Researcher: A methionine on a target helix lies against the nanobody's aromatic side chains, at the heart of this site. The target is a tetratricopeptide repeat protein from Neisseria.

Target sequence: MKAPRYLGLMYLNGEGVAQNAQTAFAYFTQAAAAGDITGQYWLGYCYENGIGTAKDVTQAVQWYQKSAARGDHVSQPAINALNRLGVKAN

Starting nanobody: QVQLQESGGGLVQAGGSLTLSCAVSGLTRGIYLMGWFRQAPGKEREFVAAINWSGGSTYYTDSVKGRFTISRDNAKNTVFLQMNSLKPEDTAVYYCAAVYLDILGAGLSGGFDLYWGQGTQVTVSS

This is the structural model for those sequences.
């Protein structure tokens, strides 16, 4: 089920609902826990930028690495994020 | 083009039930998720329930779990919301929403198209 990813994006961007960082973070956490690799990227993004949570670059890298592990085009945003941060995508 | 038409709203006493329907017309190929949102007077629009179009799995906001059931009829391109044990707090305009994946696919740009119905009023009197 990928509804939490899309709900997270809606609240992150205020699409059809009022923007709400804490709600977006909560939905991305649910998506990431369910194994949605796009959701794992967005959870990493939230930790990197302090969106709905305290900024935590260590957590961001860990979630980006999880998202990047499959290594296909869906992983590409996480791979790009790890490169920007100077961290190997293992 | 995609059009969503809600129906089934109305006035009901607390403890009562209503069934909302939402029919999709125009382009119906490519529906990924359908769902319901609501907006009470003076409040922001909030999520209520969603259903995965192909697999049928469901997702609910906590305040409606056990009282509301989302379902779909893929052949009629229709989603339903069965609302039981209604409370005055459920009073709102209910909006149907549909998520389509774009031509490039959901993962490339985060791309999806979101469509809304015009809303149907549900009023729960005490």
């Amino acid at each position: 089920m990928k509804a939490p990813r899309y709900l997270g994006l809606m609240y992150l961007n205020g699409e059809g609902v009022a923007q709400n960082a804490q709600t977006a973070f909560a939905y991305f956490t649910q998506a990431a826990a369910a194994g949605d690799i796009t959701g794992q990227y967005w959870l990493g993004y939230c930790y990197e930028n302090g969106i709905g949570t305290a900024k935590d670059v260590t957590q961001a890298v860990q979630w980006y690495q999880k998202s990047a592990a499959r290594g296909d085009h869906v992983s590409q945003p996480a791979i790009n994020a790890l490169n920007r941060l100077g961290v190997k995508a293992n | 083009q995609v059009q969503l038409q809600e129906s089934g709203g109305g006035l009901v006493q607390a403890g009562g039930s209503l069934t909302l329907s939402c029919a999709v017309s125009g382009l119906t190929r490519g529906i990924y998720l359908m769902g319901w949102f609501r907006q009470a007077p003076g409040k922001e629009r909030e999520f209520v329930a969603a259903i995965n179009w192909s697999g049928g799995s469901t997702y609910y906001t906590d305040s409606v779990k056990g009282r509301f059931t989302i379902s779909r009829d893929n052949a009629k391109n229709t989603v339903f919301l069965q609302m039981n044990s209604l409370k005055p707090e459920d009073t709102a305009v209910y909006y149907c929403a549909a998520v389509y994946l774009d031509i490039l696919g959901a993962g490339l740009s985060g791309g999806f198209d979101l469509y809304w119905g015009q809303g149907t009023q549900v009023t729960v009197s005490s």

Modeller: That is target Met10, with numbering sequential along each chain. All structures and binding effects here are computed predictions, not experimental measurements.

Researcher: Binder Asn52 in CDR2 touches target Met1, and Gly110 in CDR3 grazes target Leu9. What does N52E+G110L do?

Modeller: The modelled interaction hardly changes, so the starting design remains our baseline. Glu52 hydrogen-bonds to the target's Met1 and Lys2 backbone, and Leu110 meets target Thr38. Contacts lost by binder Arg45 and Tyr59 may offset these gains.

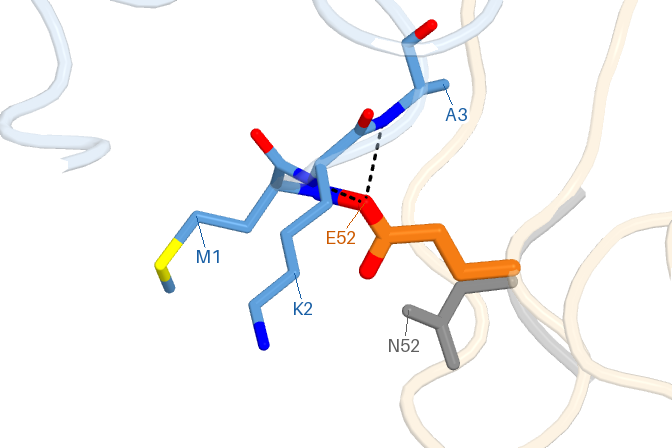
N52E beside target Met1, Lys2 and Ala3, with the old side chain gray, the new orange and target residues blue. The close-ups each come from a single predicted structure, whose polar contacts are dashed; the text goes by what most predictions agree on, which may be fewer bonds.

Researcher: And L108Y+L114V in CDR3? Leu108 brushes target His73, while Leu114 rests on target Met10.

Modeller: The modelled interaction gets stronger, making this the baseline. Tyr108 lies against target Pro77, and Val114 keeps the methionine contact. Aromatic rings pack well on proline, a plausible explanation, though neither substitution is isolated.

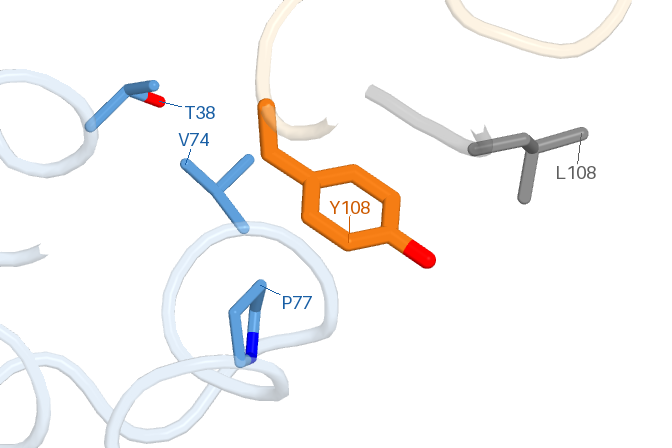
L108Y near target Thr38, Val74 and Pro77, with the old binder laid onto the new pose.

Researcher: Leu33 in CDR1 touches target Ala3, and Val114 touches target Met10. What about L33F+V114K?

Modeller: It is far inferior by the score. Phe33 adds target Tyr6 and Lys114 forms a salt bridge with target Glu15, but binder Tyr59 loses target Leu7, Tyr27 and Gln30. The larger side chains may shift the nanobody.

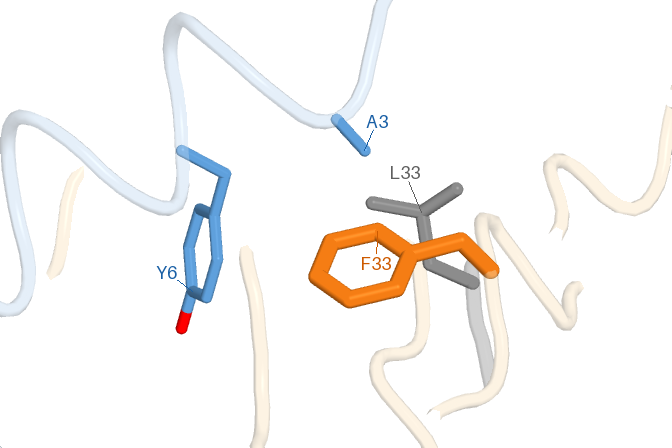
L33F with target Ala3 and Tyr6.

Researcher: How does Y59L+Y108G+F112L fare? Tyr59 in CDR2 contacts target Ala3, Pro4, Leu7 and Tyr27 and hydrogen-bonds to Gln30. Binder Tyr108 meets target Pro77, and Phe112 covers target Tyr6, Leu9 and Met10.

Modeller: The modelled interaction gets much weaker. Leu112 keeps those partners and adds target Glu15, but Leu59 retains only target Pro4 and Gly108 loses contact. The combined loss of aromatic surface may be responsible.

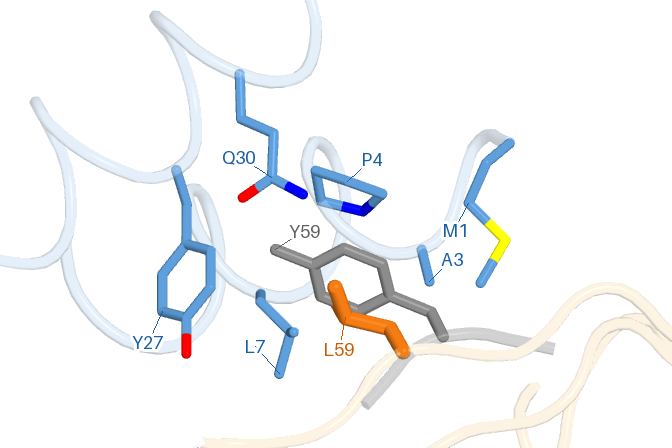
Y59L with target Met1, Ala3, Pro4, Leu7, Tyr27 and Gln30.

Researcher: And G30F+L33A+V114L? Gly30 has no steady partner, Leu33 touches target Ala3, and Val114 touches target Met10.

Modeller: By the score, this variant is far inferior. Leu114 adds target Glu15, but neither Phe30 nor Ala33 engages, and binder Tyr59 loses packing and its hydrogen bond. Perhaps the altered CDR1 seats the nanobody less well.

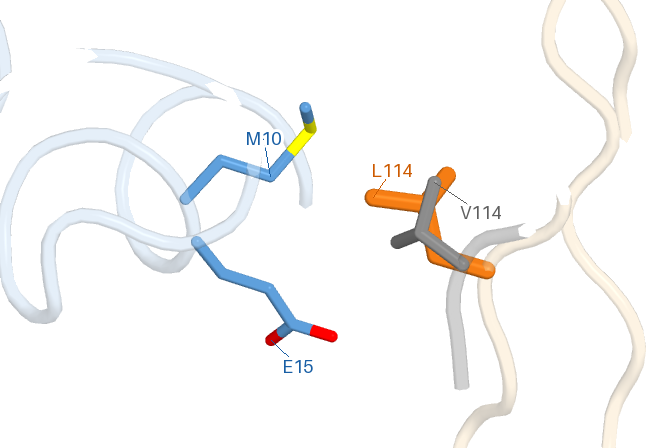
V114L with target Met10 and Glu15.

Researcher: Consider G110E+F112Y+V114L. Gly110 grazes target Leu9, Phe112 covers target Tyr6, Leu9 and Met10, and binder Val114 shares that methionine.

Modeller: It comes out about level with the baseline. Tyr112 trades target Met10 for a hydrogen bond to target Glu15, which Leu114 also touches, while Glu110 finds no partner. The gains and losses may cancel.

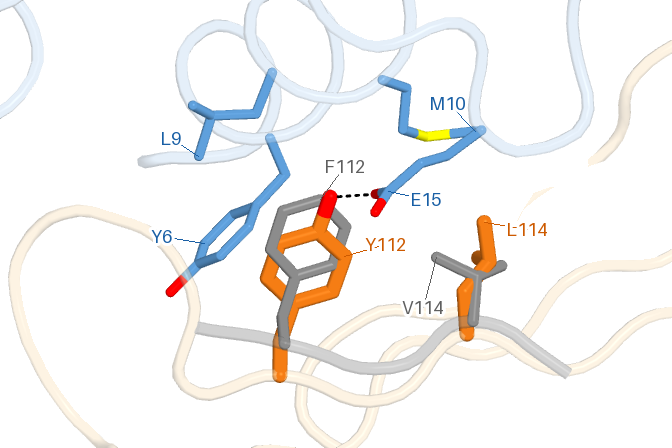
F112Y+V114L with target Tyr6, Leu9, Met10 and Glu15.

Researcher: Y59E+F112H replaces the rings on the target's Pro4 and Met10 patches. What follows?

Modeller: A much weaker modelled interaction. Glu59 keeps only the bond to target Gln30, His112 touches only target Tyr6, and binder Val114 leaves the methionine. Polar replacements probably cover these hydrophobic surfaces poorly.

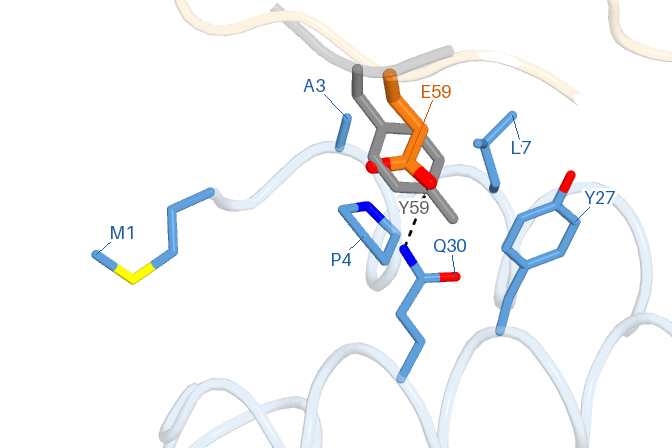
Y59E with target Met1, Ala3, Pro4, Leu7, Tyr27 and Gln30.

Researcher: What about Y59A+G107Y? Tyr59 spans the target's Pro4 patch, and Gly107's backbone hydrogen-bonds to target Arg5.

Modeller: That is inferior by the score. Tyr107 exchanges the bond for packing against target His73 and Val74, while Ala59 only skims target Met1 and Ala3. Alanine may be too small, though either substitution could contribute.

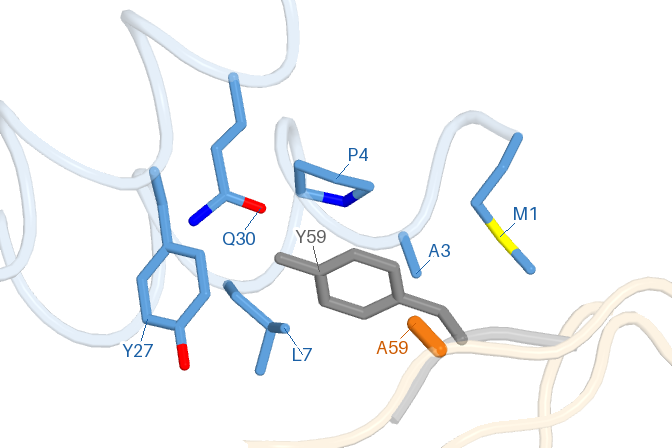
Y59A with target Met1, Ala3, Pro4, Leu7, Tyr27 and Gln30.

Researcher: T58S+Y59I changes the same tyrosine and its neighbour, which grazes target Met1. The result?

Modeller: The modelled interaction holds about steady, and the baseline stays. Ser58 has no stable contact, and Ile59 touches only target Pro4. The contacts don't explain why losing so much packing is tolerated.

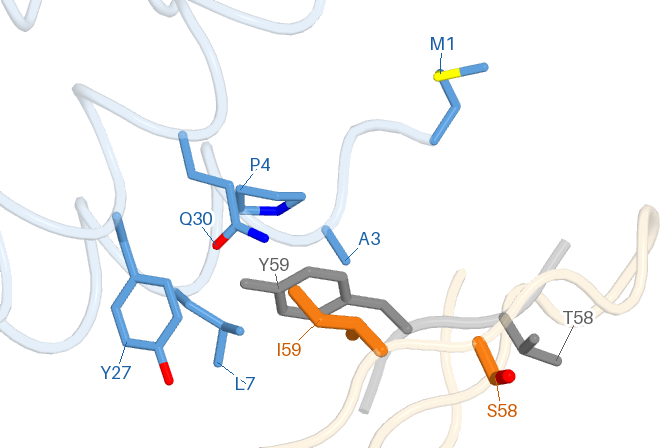
T58S+Y59I with target Met1, Ala3, Pro4, Leu7, Tyr27 and Gln30.

Researcher: Binder Phe112 and Val114 both lean on target Met10. How does F112Y+V114N compare?

Modeller: The modelled interaction gets weaker. Tyr112 keeps target Tyr6 and Leu9, and Asn114 hydrogen-bonds to target Glu15, but both leave the methionine. Tyr112 is tolerated in the variant with Leu114, suggesting that at least one of these positions should cover it.

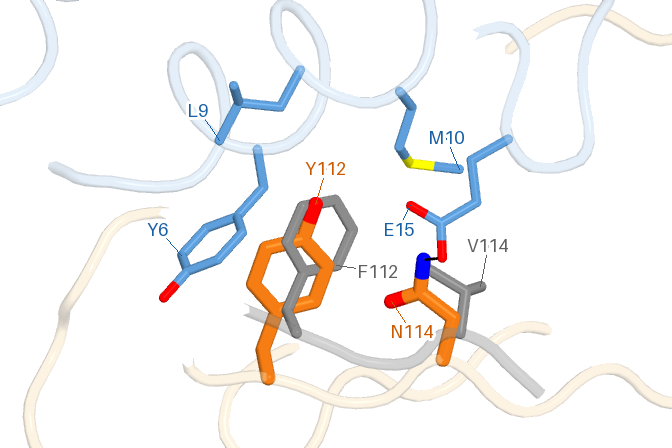
F112Y+V114N with target Tyr6, Leu9, Met10 and Glu15.

Researcher: And Y32W+Y108I+G110Y? The old residues meet target Tyr6, Pro77 and, faintly, Leu9, respectively.

Modeller: This variant is inferior by the score. Trp32 still meets target Tyr6, but Ile108 and Tyr110 make no lasting contact. Losing the ring against the proline is a plausible cause.

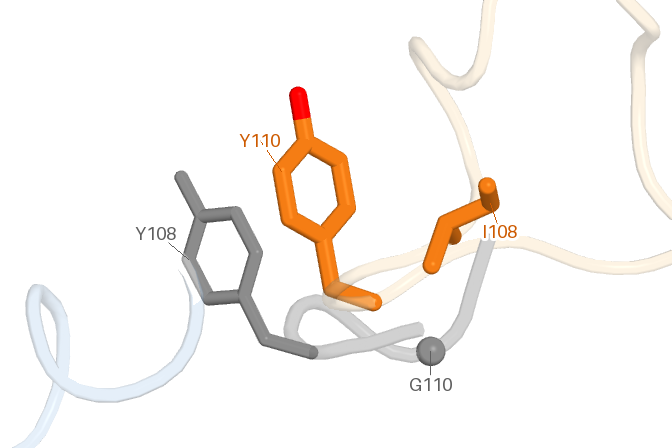
Y108I+G110Y, with the old binder laid onto the new pose and no target residue close enough to draw.

Researcher: Tyr59 covers the target's Pro4 patch, and Ser109 brushes target Trp42. What does Y59Q+S109E give?

Modeller: A weaker modelled interaction. Gln59 preserves the bond to target Gln30 without the packing, and Glu109 still only brushes the tryptophan. Given the isoleucine variant, hydrophobic character at 59 may matter more than that bond.

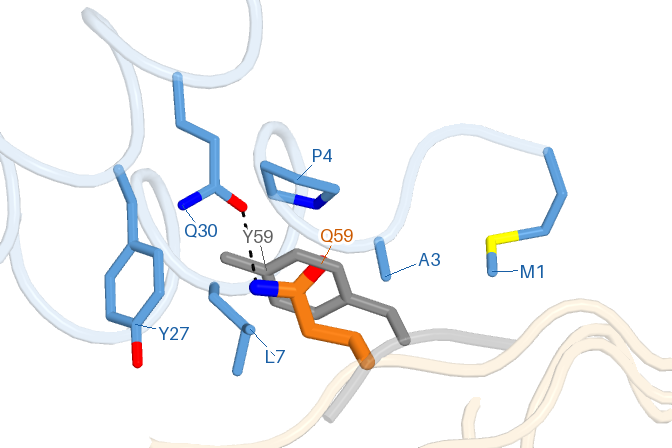
Y59Q with target Met1, Ala3, Pro4, Leu7, Tyr27 and Gln30.

Researcher: What about Y32D+N52D+S109L? Tyr32 touches target Tyr6, binder Asn52 has no steady partner in this baseline, and Ser109 brushes target Trp42.

Modeller: It is superior by the score and becomes the baseline. Asp32 forms a salt bridge with target Lys2 and a hydrogen bond with target Tyr6. Asp52 hydrogen-bonds to the target's Met1 and Lys2 backbone, and Leu109 reaches target Pro77. The acids probably complement the positive amino-terminal region, though the leucine may also contribute.

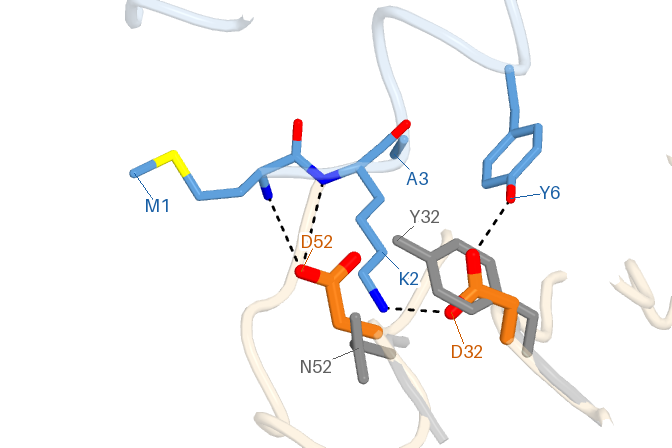
Y32D+N52D with target Met1, Lys2, Ala3 and Tyr6.

Researcher: And L33I+L101E+A106D? Leu33 now contacts target Ala3 and Tyr6, binder Leu101 grazes that tyrosine, and Ala106 has no partner.

Modeller: The modelled interaction is essentially unchanged, so these are not kept. Ile33 touches target Lys2 and Tyr6, Glu101 only skims them, and Asp106 stays unengaged. Acids without close partners seem to add little.

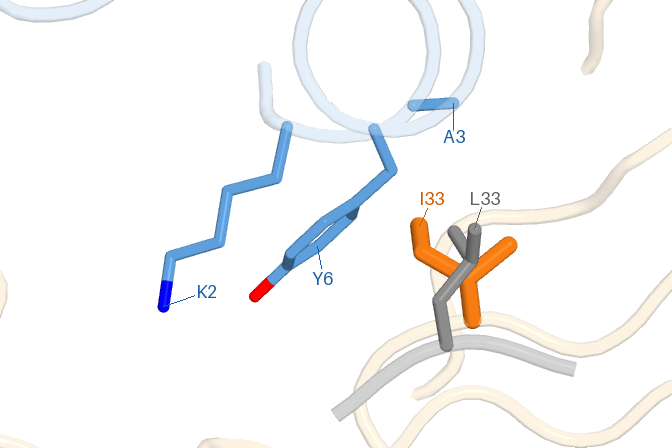
L33I with target Lys2, Ala3 and Tyr6.

Researcher: Binder Asp32 and Asp52 both engage target Lys2. What happens with D32G+D52N?

Modeller: The modelled interaction gets weaker. Gly32 loses contact, and Asn52 only grazes target Met1 and Lys2. Binder Leu109 is still present, so this supports a role for the acidic pair without separating its members.

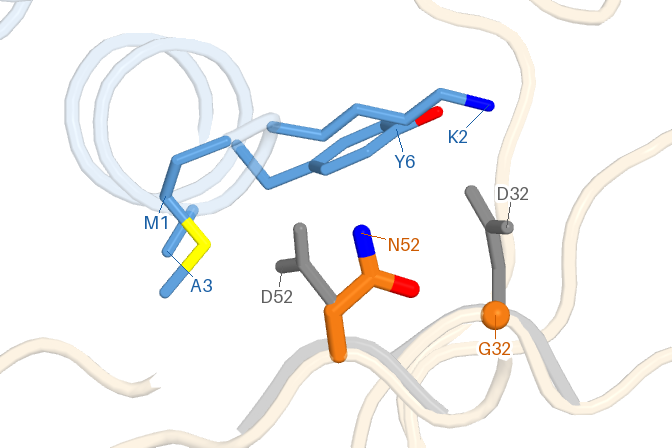
D32G+D52N with target Met1, Lys2, Ala3 and Tyr6.

Researcher: Gly107 now grazes target Leu9, and Leu109 rests on target Pro77. How does G107D+L109K fare?

Modeller: About level by the score, leaving the baseline in place. Neither new residue makes steady contact, which suggests that Leu109's packing is dispensable.

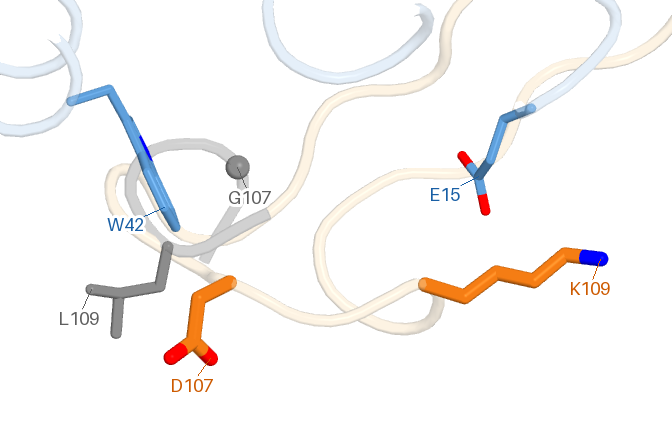
G107D+L109K near target Glu15 and Trp42, with the old binder laid onto the new pose.

Researcher: Which design is best overall?

Modeller: The one carrying Y32D+N52D+L108Y+S109L+L114V. Its modelled interaction is far stronger than the starting design's, and its interface is confidently predicted.

Final sequence: QVQLQESGGGLVQAGGSLTLSCAVSGLTRGIDLMGWFRQAPGKEREFVAAIDWSGGSTYYTDSVKGRFTISRDNAKNTVFLQMNSLKPEDTAVYYCAAVYLDILGAGYLGGFDVYWGQGTQVTVSS

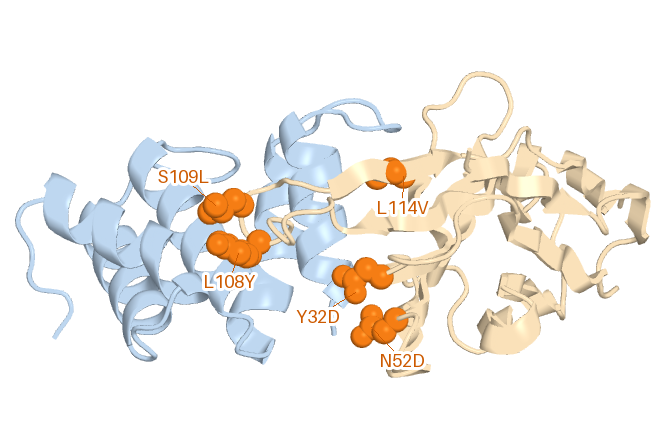
The final complex, with the target pale blue, the binder pale orange and side chains that differ from the start as orange spheres.

Researcher: What does this target want from a binder?

Modeller: The predictions favor aspartates at binder positions 32 and 52 facing target Lys2, and a tyrosine at 108 against target Pro77. Around target Met10 they favor hydrophobic cover from binder Phe112 and Val114, alongside framework Phe37 and Trp116, which no variant tests. Binder position 59 suits tyrosine, with isoleucine tolerated, and 33 suits leucine or isoleucine.

Because substitutions come in groups, individual blame is uncertain. Still, the predictions argue against small or polar replacements at 59, alanine or phenylalanine at 33, removing the ring at 108, and giving up methionine contact at both 112 and 114.